Student: A tyrosine juts from a helix beside a methionine-rich surface on our target, the anti-sigma factor antagonist from an Acidobacteriota bacterium.

The target sequence: MMQLEIGEKADVRIVRVKEAKLTYPNLSAFFAEVRQLVEGGTRKLLIDLSAVTYIDSASIGCLMDIYRLMQDRGGAVKLAGVQPRVETMISMTGVHKLIDLHREEGTALEAFGPAGGGKKKGKADA

The starting nanobody: QVQLVETGGGLVQPGGSLKLSCAASGSISGIVLRGWYRQAPGKQRELVATMFRNGVIESEDSVKGRFTISRDNAKNTVYLQMNSLKPEDTAVYYCNALDLGPPPRLYWGQGTQVTVSS

Tutor: Structures and outcomes here are computed, not measured, with each effect coming from a comparison of predicted interfaces. Numbering is sequential along each chain, without an antibody scheme.

Student: Binder L33 in CDR1 rests against target S57 and T93, and L100 in CDR3 against target G94 and V95. What's the binding outcome of L33F+L100N?

Tutor: A large predicted reduction. F33 keeps the same partners, but N100 only grazes target T93, and binder P104 loses target Y67. Polar asparagine probably suits that nonpolar patch poorly, though phenylalanine may share the blame.

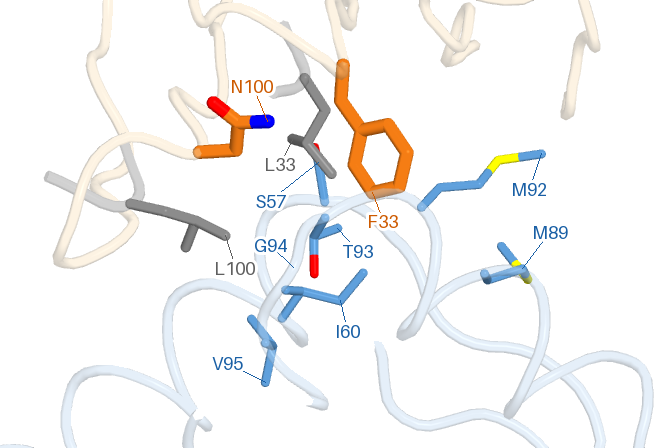
L33F+L100N near target S57, T93, G94 and V95, with old side chains gray, new ones orange and target residues blue. Throughout, dashed lines are the polar contacts of just the one model drawn; the text follows the consensus of the predictions, so the two can differ.

Student: Binder E58 in CDR2 forms a salt bridge with target R85, while D99 in CDR3 has no steady contact. How should E58R+D99S rank?

Tutor: Above the start in predicted binding, so it becomes the working design. R58 brushes target M89, and S99 target M64. Binder L98 gains target M64, while binder L33 and P103 lose some packing. Removing the aspartate may outweigh losing the bridge, but neither mutation is isolated.

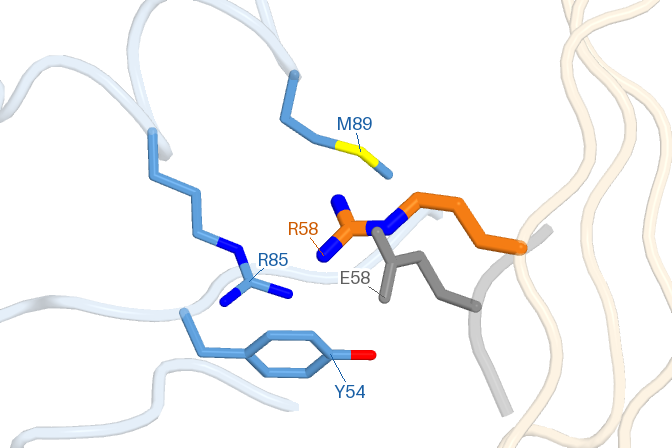
E58R with target Y54, R85 and M89.

Student: In CDR3, N96 hydrogen-bonds to target S57 and P103 skims target R68. How would you categorise N96D+P103I?

Tutor: Strongly affinity-reducing, as modelled. No reliable pose emerges, so contacts can't explain it. Burying a charge beside target S57 is one possible cost.

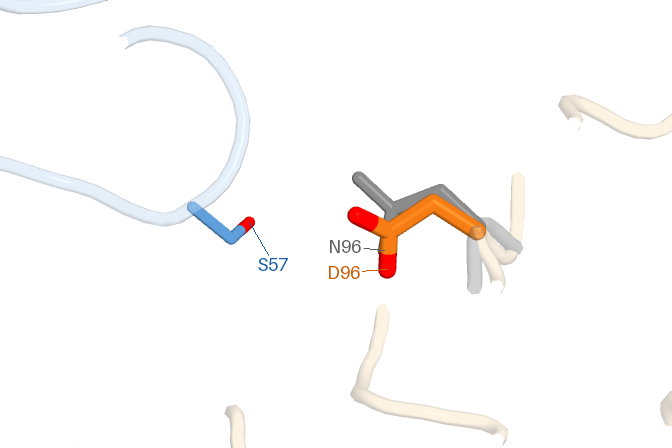
N96D laid onto the earlier pose, beside target S57.

Student: F52 in CDR2 lies against target M89, M92 and T93, and binder S99 grazes target M64. Keep, cut or indifferent on F52L+S99N?

Tutor: Cut; predicted binding worsens sharply, and the binder's placement is uncertain. Flexible methionines pack well around aromatic rings, so leucine may be a poor substitute.

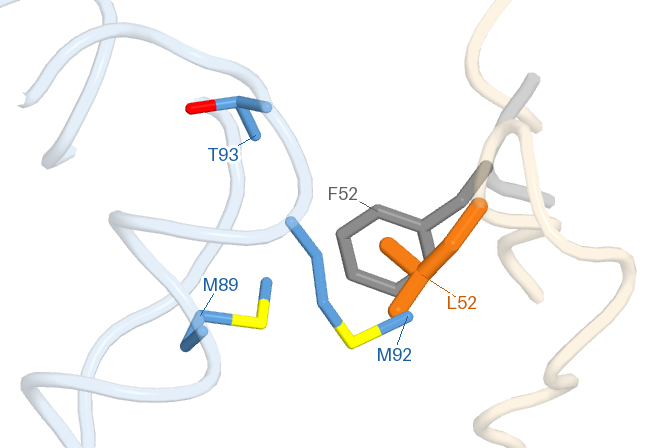
F52L overlaid on the earlier pose, with target M89, M92 and T93.

Student: Binder L33 now touches target S57, and F52 still has its three partners. Does L33P+F52L make a weaker binder?

Tutor: Yes, far weaker by prediction, again without a dependable pose. The recurrence casts suspicion on F52L, although proline could also distort the CDR1 backbone.

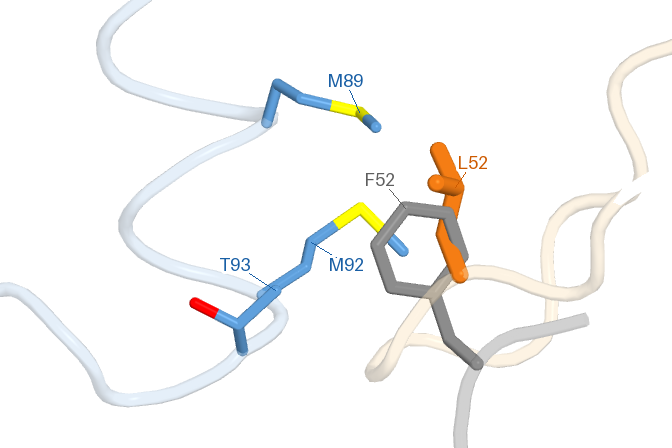
F52L from L33P+F52L, laid onto the earlier pose near target M89, M92 and T93.

Student: Binder R58 brushes target M89. P104 in CDR3 nestles among target M64, Y67, R68 and L98, with a backbone hydrogen bond to that arginine. What does R58F+P104L do to binding?

Tutor: A large reduction is predicted. The pose changes, putting F58 against target K97 and L98, and L104 against target M92. Perhaps the proline helps hold the original arrangement.

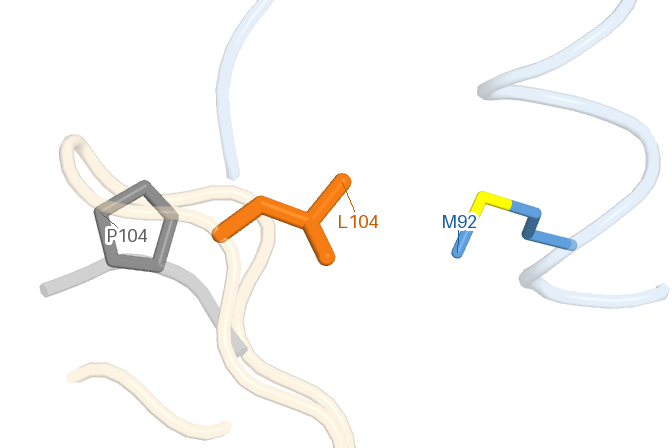
P104L near target M92, with the old binder laid onto the new pose.

Student: Binder R58 and S99 only skim target M89 and M64, respectively. Where does R58E+S99N rank?

Tutor: Below the working design in the predictions. E58 regains its salt bridge to target R85, but N99 has no steady partner and binder L98 loses target M64. This suggests that serine at 99 matters, since the bridge doesn't rescue the pair.

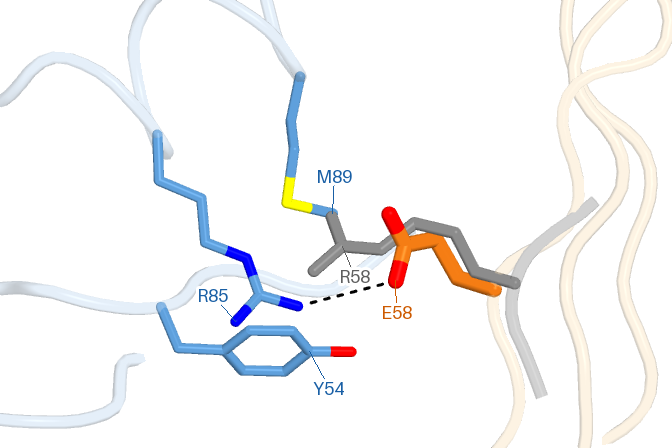
R58E with target Y54, R85 and M89.

Student: Take binder F52, on target M89, M92 and T93, and P104, on target M64, Y67, R68 and L98. Which category fits F52V+P104W?

Tutor: Affinity-reducing, by a wide predicted margin. V52 keeps the methionines but misses target T93. W104 meets target M64, D65 and R68, without the backbone hydrogen bond. Binder L33 and L47 gain contacts, while L100 loses target V95. Both mutated positions plausibly fit less well.

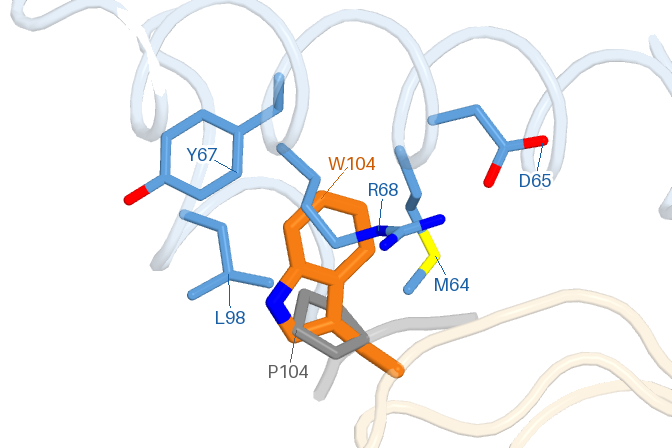
P104W with target M64, D65, Y67, R68 and L98.

Student: V32 in CDR1 leans on target T93, and G101 in CDR3 has no lasting contact. What's your call on V32T+G101S?

Tutor: Keep; computed binding improves, and both join the working design. T32 preserves the packing and adds a hydrogen bond to the backbone of target T93. Threonine offers a hydroxyl on a valine-like shape, a likely benefit even though binder L98 loses target M64. S101 has no steady partner but could influence the loop.

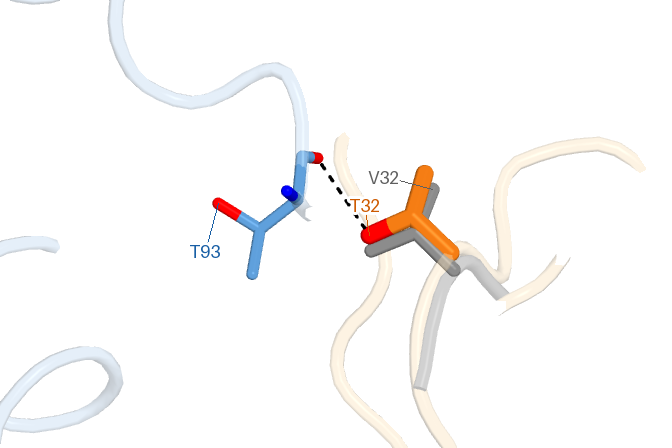
V32T beside target T93.

Student: Binder R58 now grazes target M92, and L106 in CDR3 covers target G61. Might R58L+L106V weaken binding?

Tutor: Yes, it is expected to be much weaker, with no trustworthy pose to inspect. Glycine leaves a hollow on a helix surface, which valine may be too short to fill.

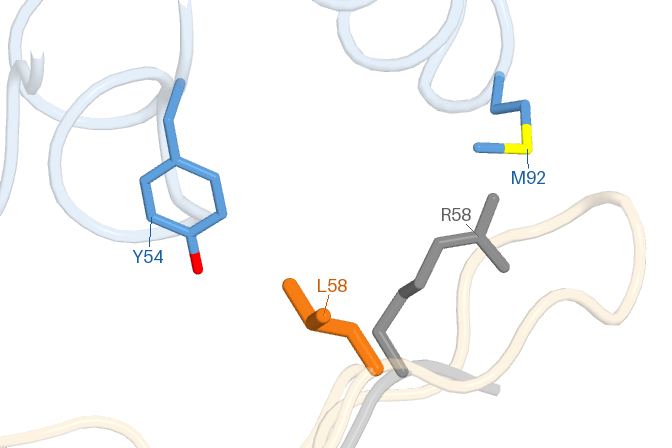
R58L laid onto the earlier pose, near target Y54 and M92.

Student: Binder P103 now rests on target R68, and P104 holds its site around target M64 and R68. What comes of P103R+P104V?

Tutor: A steep drop in predicted binding, and no reliable placement. Losing both prolines may loosen CDR3, and the new arginine could repel target R68.

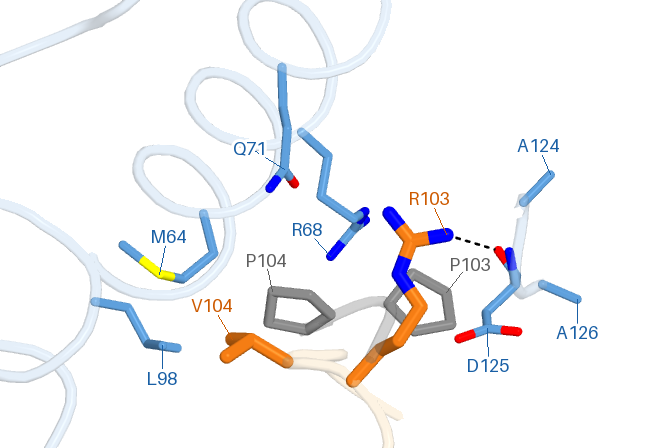
P103R+P104V with target residues including M64, R68, Q71 and L98.

Student: R34 in CDR1 has no steady target contact, and binder R58 just reaches target M92. How does R34M+R58E rank?

Tutor: Above the working design by prediction, and it takes over. E58 bridges to target R85, hydrogen-bonds to target Y54, and packs against that tyrosine and target M89. Binder T50 gains a hydrogen bond to target S57. M34 makes no steady contact but may help indirectly. Since R58E+S99N fares worse, the glutamate's value seems to depend on the accompanying mutation.

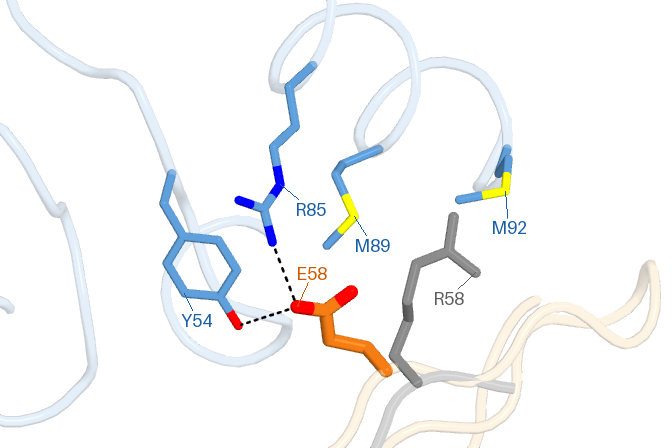
R58E with target Y54, R85, M89 and M92.

Student: Binder N96 now hardly reaches target S57, and R105 in CDR3 lies against target R68 despite their like charges. How would you classify N96Q+R105Q?

Tutor: Affinity-reducing, as computed. Q96 hydrogen-bonds to target S57, but Q105 only brushes target M64 and R68. Binder L98 gains target M64 while L100 loses target V95. Lost packing may outweigh the new bond and the relief from repulsion.

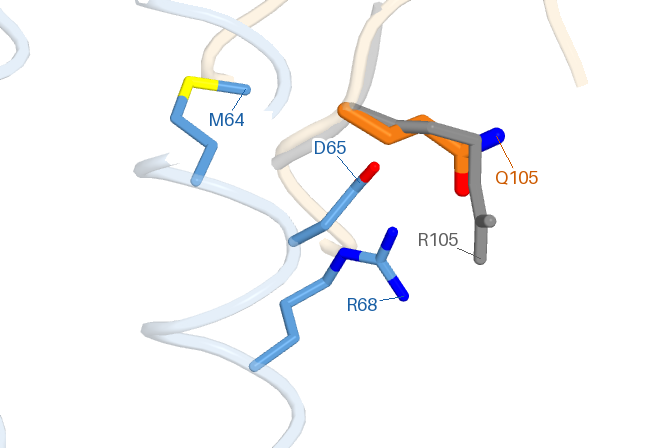
R105Q with target M64, D65 and R68.

Student: V56 in CDR2 touches target M92, and binder R105 still adjoins target R68. Keep, cut or indifferent on V56T+R105K?

Tutor: Indifferent; predicted binding is about flat, so the working design stays. Both replacements keep those partners, though binder T50 loses its bond to target S57. Similar size and reach probably suffice here.

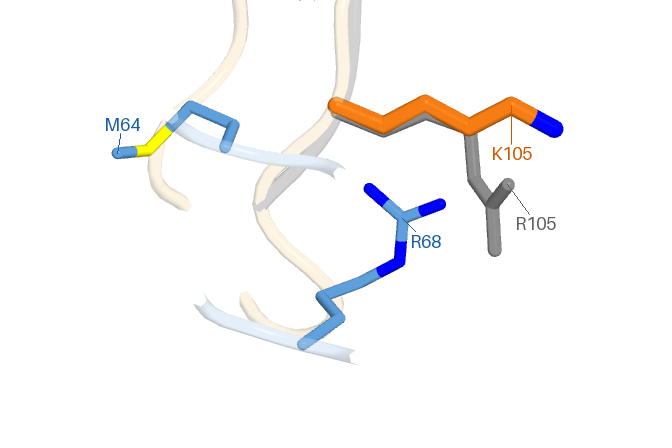
R105K with target M64 and R68.

Student: Binder P104 sits among target M64, Y67, R68 and L98, and L106 covers target A58 and G61. Is P104W+L106S a weaker binder?

Tutor: Yes, weaker in the predictions. W104 keeps the backbone bond and its packing on all but target R68, which binder R105 also loses. S106 scarcely reaches target G61. Binder L98 and L100 gain contacts, but apparently not enough to replace the lost packing.

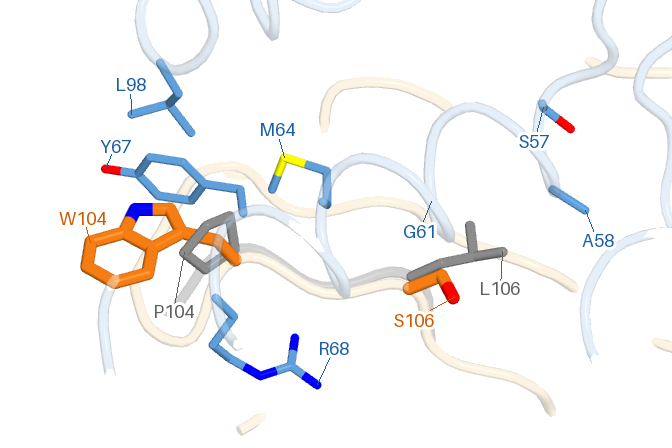
P104W+L106S with target A58, G61, M64, Y67, R68 and L98.

Student: Which design is best overall?

Tutor: The one carrying V32T+R34M+D99S+G101S, with E58 restored. Its predicted binding is far better than the start's, and its modelled interface is confident.

Its sequence: QVQLVETGGGLVQPGGSLKLSCAASGSISGITLMGWYRQAPGKQRELVATMFRNGVIESEDSVKGRFTISRDNAKNTVYLQMNSLKPEDTAVYYCNALSLSPPPRLYWGQGTQVTVSS

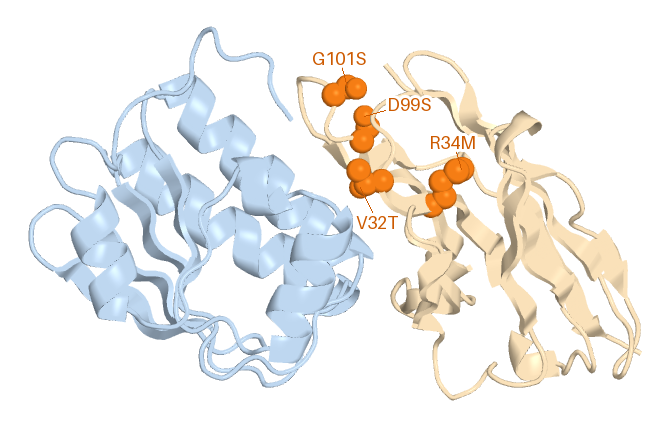
The final complex, with the target pale blue, the binder pale orange and side chains that differ from the start as orange spheres.

Student: What does this target want from a binder?

Tutor: The predictions favor nonpolar packing supported by well-placed polar groups, though paired mutations leave individual credit uncertain. On the binder, that means aromatic F52 against target M89 and M92, rigid P104 by target M64 and Y67, leucine at 100 over target G94 and V95, and leucine at 106 over target A58 and G61.

Binder T32 supplies a hydroxyl for the backbone of target T93, and E58 a carboxylate for target Y54 and R85. Framework Y37, never varied, hydrogen-bonds to target D56 and S57 and joins binder W108 against target Y24. Serine appears to suit binder position 99, while 56 and 105 tolerate conservative swaps.

The predictions argue against shrinking binder F52, replacing P104, or making L100 or L106 smaller or polar, and against giving up packing just to gain a hydrogen bond or remove a like charge.